# Design review: a minibinder against a DUF222 domain-containing protein

The target is a DUF222 domain-containing protein from Mycobacteriaceae, or possibly one domain of it: MNEEESAVIDPTSAEALDEARTDISAARDAEAAGDAIHCHQYAQSAIDYAATTLLDPAATDREVVAARYYLREGFSLNGQADLCGVDSINTEREADSLSEEDRQWLDDYLSQRSHDTNRRHDFSHGR

The starting design is a 65-residue minibinder: SHRRMRRLAIRALRGLSETVERFPAGIGREARRLLKELPRALIERDFDAVERVVERYEPFAAAAQ

The predicted pose of the binder on its target:
């Protein structure tokens, strides 16, 4: 029996995080185009999805670090950076607590979104 | 359940943000105070704190209706 209900209602932690990443990219594009209305809409959506990941007890440590980053970015893009406070700038220290593998994943995840890892080329290769 | 708490917390984020934008003073001042607490609780993953903000938001939202 599948109790996931996944196809219908709630995203997983990873799915919500990916939506937050996508929304931040869209918000940044809208900001660059001077489209304040869409920037606000995408930023608010990113805040919602990042919060969804943060509220998921199954979220992994690296997902939590990424979600904190997107939550802060969403508030910043909405002109509400003061709501996250300056004490949340310890994101770099949070990343330092990750394993080397997870830190590499995080760096790749945050730096490249819709196109993904192809620019960095693929080292993995059948191991 | 956690799913219900997540939905309520997201609704609180949206409702508080709207209230702050529409009403810079008055009820917007109270909403801003709650909105400062909620992002911090989320970042710290302090789920008891999130629940407390949600509990404060529900009657606030009802009174604002």

The site is mostly helical. Target L55 is surrounded by binder A9, L42, F47 and V50, drawn from three helices. On binder helix 1, R3, R6 and R14 form salt bridges with an acidic group of target residues, D10, D56 and D48. Helix 2 lies against target L71, F75, L83 and C84, and R45 in the following loop hydrogen-bonds to the target backbone.

All structures, and the effect of every change, come from computational prediction rather than measurement.

## Step 1: R32->V

The thing to know about R32->V is that it leaves the predicted interaction with the target about the same. On helix 2, R32 only grazes target L83, and valine has no stable contact. Binder L16 takes over from L35 in packing against that leucine, so little appears to be lost. The starting design stays.

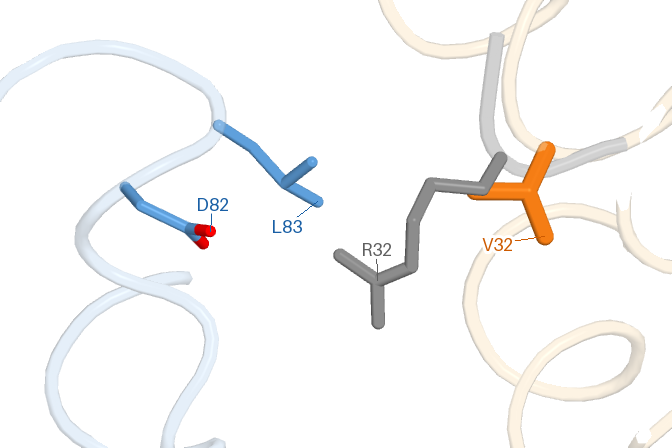
R32->V near target D82 and L83, with the old side chain in gray, the new one in orange and target residues in blue. Only one of the repeated predictions is pictured each time, with dashes for its possible hydrogen bonds; some don't hold up in repeat predictions, and the text doesn't count them.

## Step 2: R3->K, R7->M, I43->K and V50->Y

If R3->K, R7->M, I43->K and V50->Y are made, the binder is predicted to bind far worse. Beforehand, R3 forms a salt bridge with target D10, which R7 brushes, and V50 rests on target L55. I43 packs against target R68, L71 and C84.

The variant cannot be placed reliably on the target. A charge in the largely nonpolar setting of position 43, or extra bulk at 50, could be responsible, but the effects cannot be separated. All four changes are dropped.

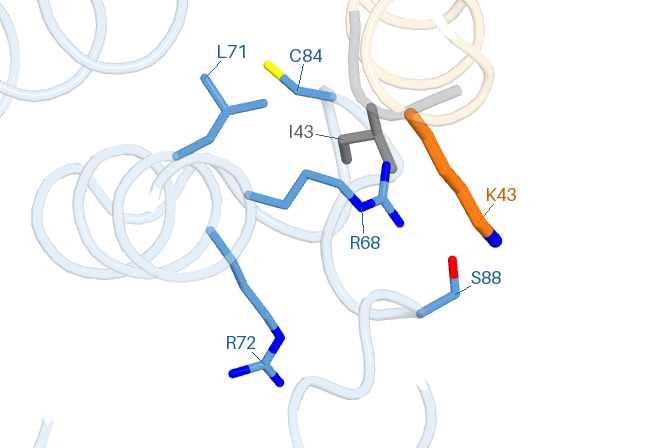
I43->K beside target R68, L71, R72 and C84.

## Step 3: A9->Y, L35->F, R45->M and F47->Y

Edited by A9->Y, L35->F, R45->M and F47->Y, the binder is expected to bind much less strongly. A9 and F47 originally sit against target L55, L35 meets target L83, and R45 hydrogen-bonds to the backbone of target L54 and D56.

No dependable bound arrangement emerges. Methionine cannot supply arginine's side-chain hydrogen bonds, and three larger side chains may crowd the interface, though neither explanation is tested alone. The set is discarded.

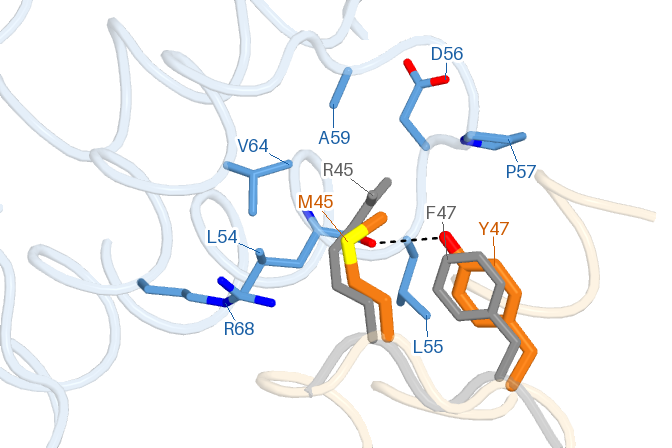
R45->M and F47->Y with target L54, L55, D56, P57 and V64.

## Step 4: H2->M

After H2->M, predicted affinity is on a par with the best design so far. At the start of helix 1, methionine lies against target P57 as histidine does, while binder I10 loses its packing with target A51. The proline seems to accept either neighbour, and the change is not kept.

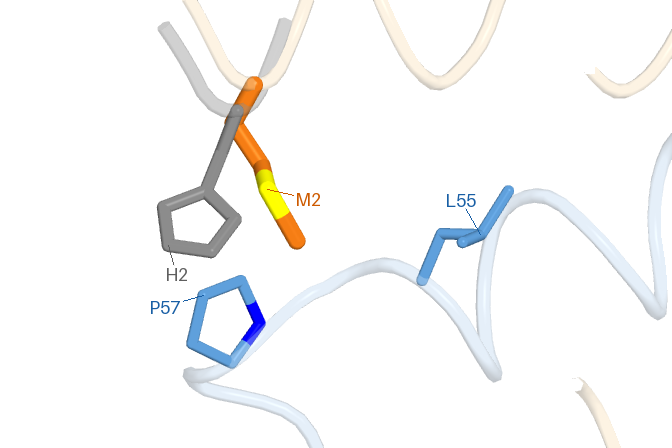
H2->M next to target L55 and P57.

## Step 5: I43->V and R45->H

The binder carrying I43->V and R45->H falls far short of the best design so far in predicted binding. I43 normally adds a backbone hydrogen bond with target R68 to its packing, while R45 lies along target L54 and V64 and bonds to the nearby backbone.

Both replacements are smaller and may fail to reach these partners. That remains an inference, since the variant has no trustworthy placement. Neither change is retained.

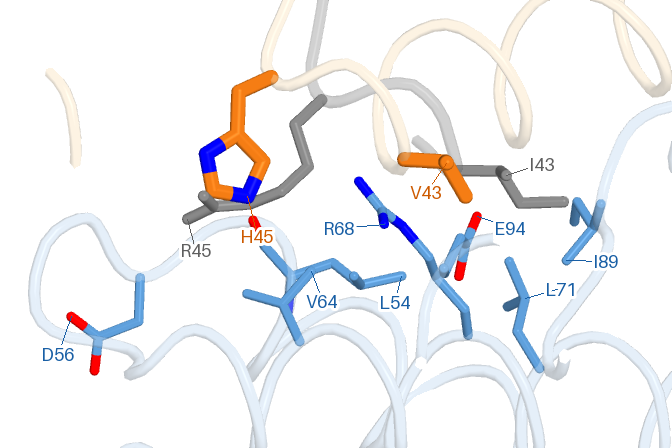
R45->H and I43->V among target L54, D56, V64, R68 and L71.

## Step 6: R40->D

The point about R40->D is that the modelled interaction is about as strong as before. Helix 2 gives up a salt bridge with target D87, and the aspartate only skims target C84 and V86. Binder F47 gains contact with target P57. Tolerance of a charge reversal suggests that this bridge is dispensable, although R40 stays.

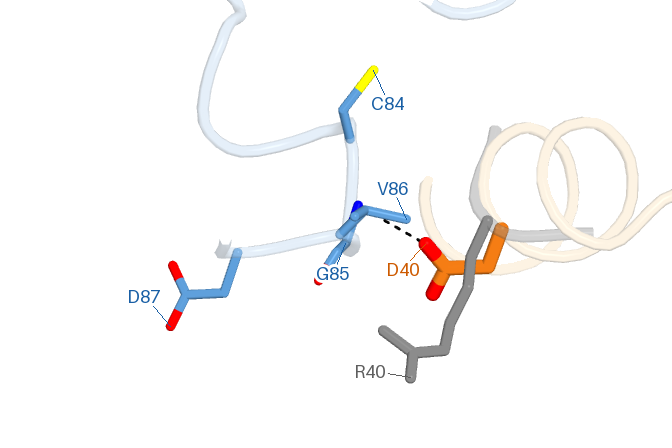
R40->D near target C84, V86 and D87.

## Step 7: I10->V and E44->N

If I10->V and E44->N are made, the binder is expected to bind about equally well. On helix 1, valine keeps isoleucine's packing with target D48 but loses target A51. Position 44 on helix 2 makes only glancing contact with target R68 in either form. These small trims appear tolerable, and neither is carried forward.

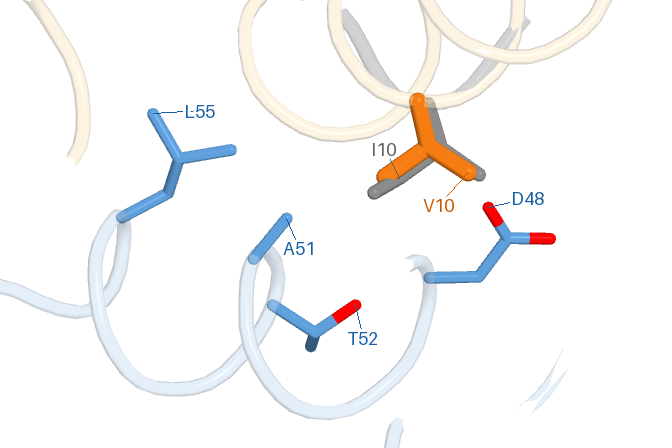
I10->V facing target D48, A51, T52 and L55.

## Step 8: I10->Y

If the binder is edited by I10->Y, it is predicted to bind less strongly. Tyrosine holds on to target D48 and loses target A51, just as valine does without penalty, so the contacts do not explain the drop. The large ring may simply fit poorly against this target helix. I10 stays.

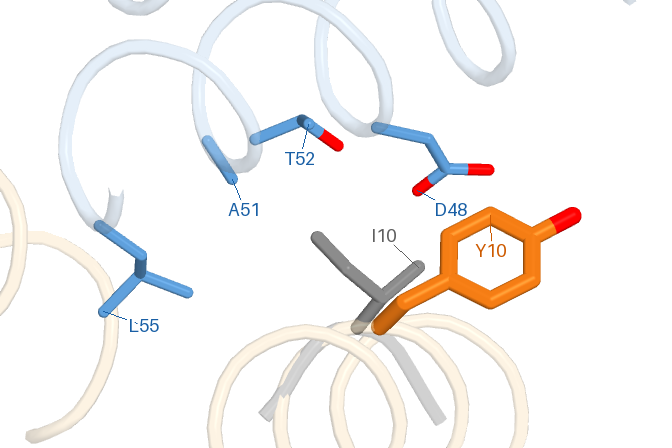
I10->Y facing target D48, A51, T52 and L55.

## Step 9: S17->R

After S17->R, the binder shows a predicted gain in affinity over the best design so far. Serine on helix 1 scarcely reaches target Q44 and Q80, whereas arginine packs against Q44. Its length probably closes a gap, and its charge may suit a target helix that also bears D48. As the only change, it earns the credit and is carried forward.

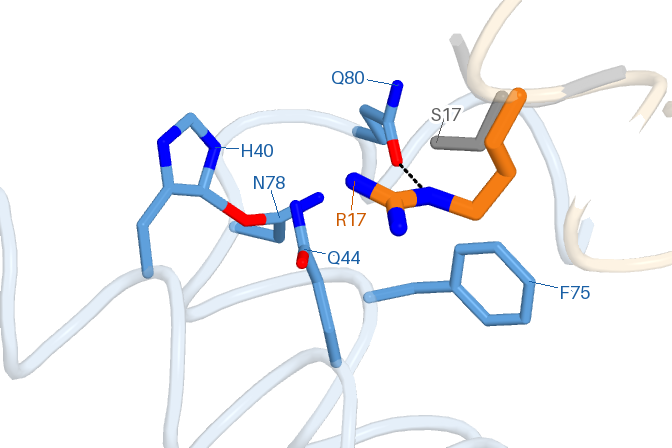
S17->R with target H40, Q44, F75 and Q80.

## Step 10: L13->I

The binder carrying L13->I underperforms the best design so far in computed binding. L13 on helix 1 sits against target I47, but isoleucine makes only marginal contact with target I47, D48 and A51. Binder I10 also loses packing with target L55. Moving the branch closer to the backbone seems to spoil the fit despite equal size, so L13 remains.

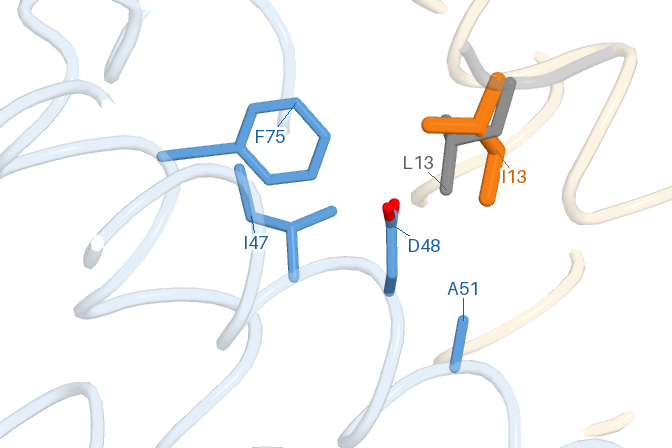
L13->I beside target I47, D48, A51 and F75.

## Step 11: A9->W and F47->L

The thing to know about A9->W with F47->L is that the pair weakens the predicted interaction. Both original residues pack against target L55. Tryptophan instead meets target I47 and A51, and the new leucine hardly reaches L55.

Binder L13, R17 and L42 gain contacts with target F75, Q80 and L54, respectively. However, R6 loses its salt bridge to target D56, and I10 leaves target A51 and L55. The loosening around L55 plausibly outweighs the additions, and the pair is dropped.

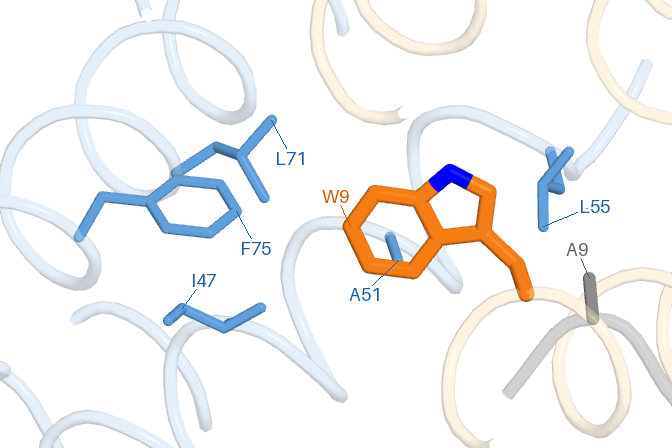
A9->W among target I47, A51, L55, L71 and F75.

## Step 12: R32->M and P39->E

If R32->M and P39->E are made, the binder is predicted to bind better. Both helix 2 positions keep their partners: target L83 for position 32, and target F75 and C84 for 39. Elsewhere, R17 shifts its packing from target Q44 to F75, and F47 picks up target P57.

Replacing proline restores a backbone hydrogen-bond donor and may let the helix settle more favorably, though the changes are not separated here. Both enter the best design so far.

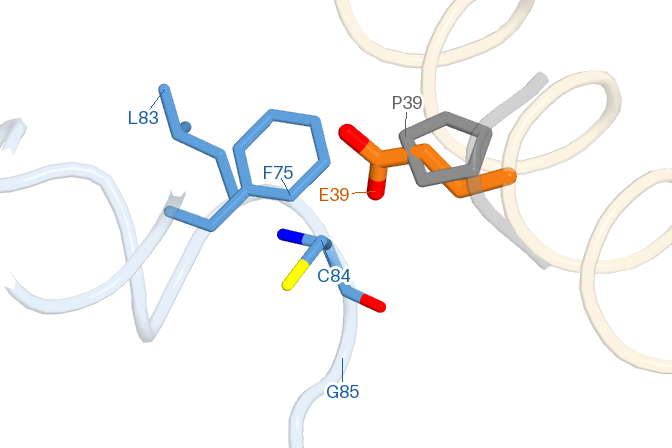
P39->E against target F75, L83 and C84.

## Step 13: M32->R and V50->I

Edited by M32->R and V50->I, the binder is expected to bind about as strongly. Position 32 still rests on target L83 and position 50 on target L55, while binder F47 loses target P57. Arginine's return at no evident cost hints that position 39 drives the previous gain, although V50->I clouds the comparison. Neither change is kept.

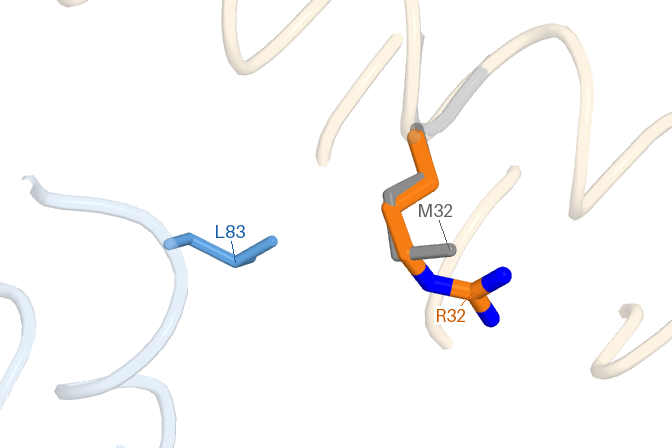
M32->R beside target L83.

## Step 14: I27->P and E39->R

After I27->P and E39->R, computed affinity is level with the best design so far. Position 27 has no lasting target contact either way. R39 keeps target F75 and C84 and adds L83, but comes close to the positive charge of target R72. Binder E21 gains a hydrogen bond to target Q44, and L35 meets target F75.

The added contacts may offset repulsion. With either charge tolerated, position 39 seems to work mainly through packing. The pair is not adopted.

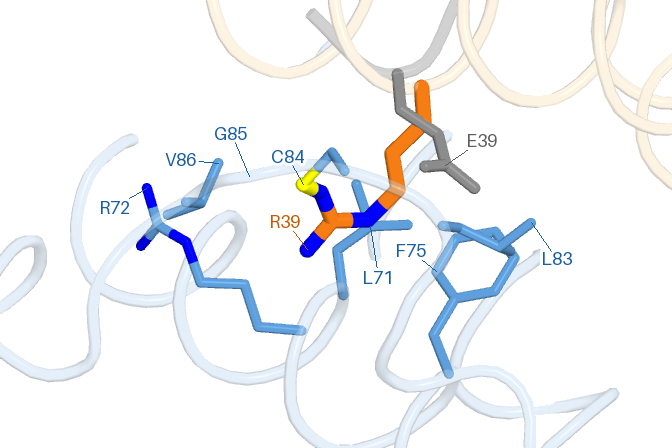
E39->R with target R72, F75, L83 and C84.

## Step 15: H2->E, R22->E, M32->R and E39->I

The binder carrying H2->E, R22->E, M32->R and E39->I outperforms the best design so far in predicted binding. I39 adds target L83 to the F75 and C84 contacts of glutamate, placing a nonpolar side chain on a nonpolar patch. R32 keeps target L83 and gains a salt bridge with target D82, while E21 gains a hydrogen bond to target Q44.

E2 gives up histidine's contacts with target P57 and the L55 backbone, and position 22 stays out of the interface. Positions 39 and 32 are plausible contributors, but neither is isolated. All four changes are carried forward.

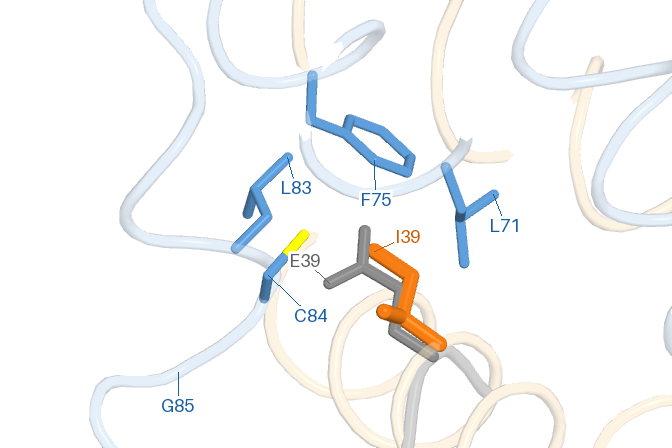
E39->I against target L71, F75, L83 and C84.

## Step 16: E21->R and V50->I

The point about E21->R with V50->I is that the predicted strength of the interaction hardly moves. Arginine loses the hydrogen bonds from E21 on helix 1 to target H40 and Q44, and I50 keeps valine's contact with target L55. Those bonds may be worth little because water competes for them. Both changes are left behind.

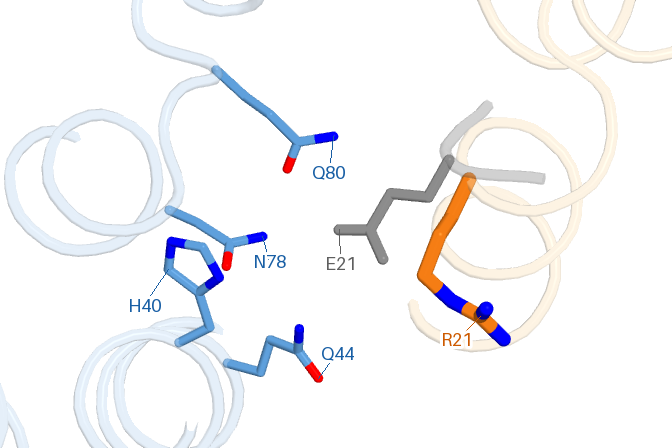
E21->R near target H40, Q44, N78 and Q80.

## Step 17: R6->W, L13->V, R17->F and K36->M

If R6->W, L13->V, R17->F and K36->M are made, the binder is expected to bind far worse. By now R17 hydrogen-bonds to the side chain and backbone of target Q44, forms a salt bridge with target D48, and lies against target Q44, I47 and F75. Phenylalanine touches target H40, Q44, N78 and Q80 but cannot replace those polar bonds. V13 largely loses leucine's hold on target I47, and E21 loses its bond to target Q44.

W6 keeps target L55, adding a bond to its backbone and contact with target D56 and P57, while position 36 stays on target L83. The losses at 17 and 13 are thus the likelier causes, though unproven. The set is rejected.

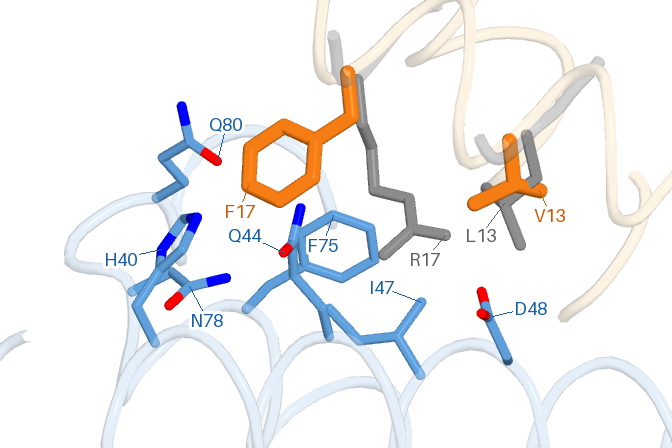
R17->F and L13->V with target H40, Q44, I47, D48, F75 and Q80.

## Step 18: R45->Q

If the binder is edited by R45->Q, it is predicted to bind about as strongly. Glutamine in this loop preserves the hydrogen bond to the target L54 backbone and the contact with target V64, but loses the bond to target D56 and the packing on L54. A positive charge therefore seems unnecessary here. With no gain, R45 stays.

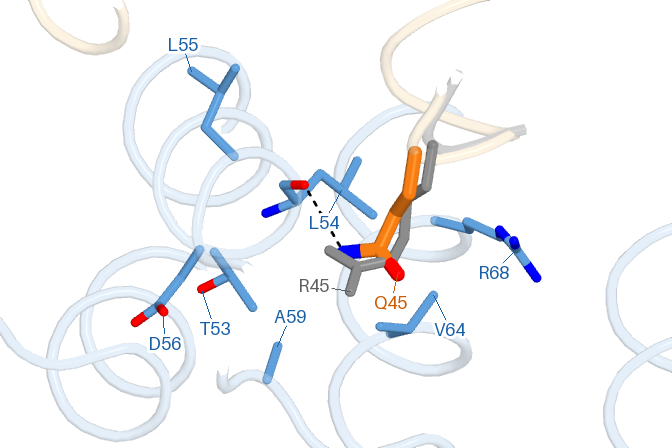
R45->Q beside target L54, D56 and V64.

## The final design

The best design overall comes from step 15: SERRMRRLAIRALRGLRETVEEFPAGIGREARRLLKELIRALIERDFDAVERVVERYEPFAAAAQ

It differs from the start by H2->E, S17->R, R22->E and P39->I, with position 32 back at arginine. Its predicted binding is far better than that of the starting design, and its interface is modelled with confidence.

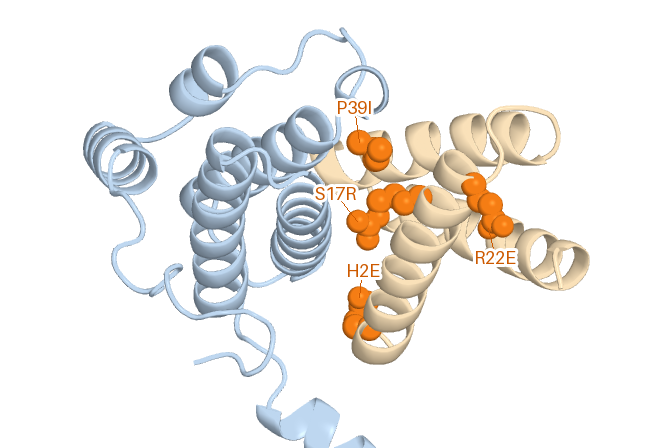
The whole final complex, with the target in pale blue, the binder in pale orange and side chains that differ from the start as orange spheres.

## What this target wants from a binder

The predictions favor close nonpolar packing in two areas. Binder A9, I10, L42, F47 and V50 enclose target L55, while I39 covers target F75, L83 and C84, with R32 and K36 also resting on L83. At position 39, the better designs replace proline, and the best has isoleucine, though always alongside other changes.

The clearest single gain is arginine at 17, which in the final model reaches target Q44 and D48, beside leucine at 13 on target I47. Binder R3, R14 and R32 pair with target D10, D48 and D82, respectively. Isoleucine at 43 and a long hydrogen-bond donor at 45, arginine or glutamine, appear worth preserving. Positions 2, 21, 32 and 40 are more forgiving.

The predictions argue directly against tyrosine at 10 and isoleucine at 13. On the weaker evidence of combined changes, they also disfavor large aromatics at 9, phenylalanine at 17, lysine at 43, tyrosine at 50, and shortening 43 and 45 together.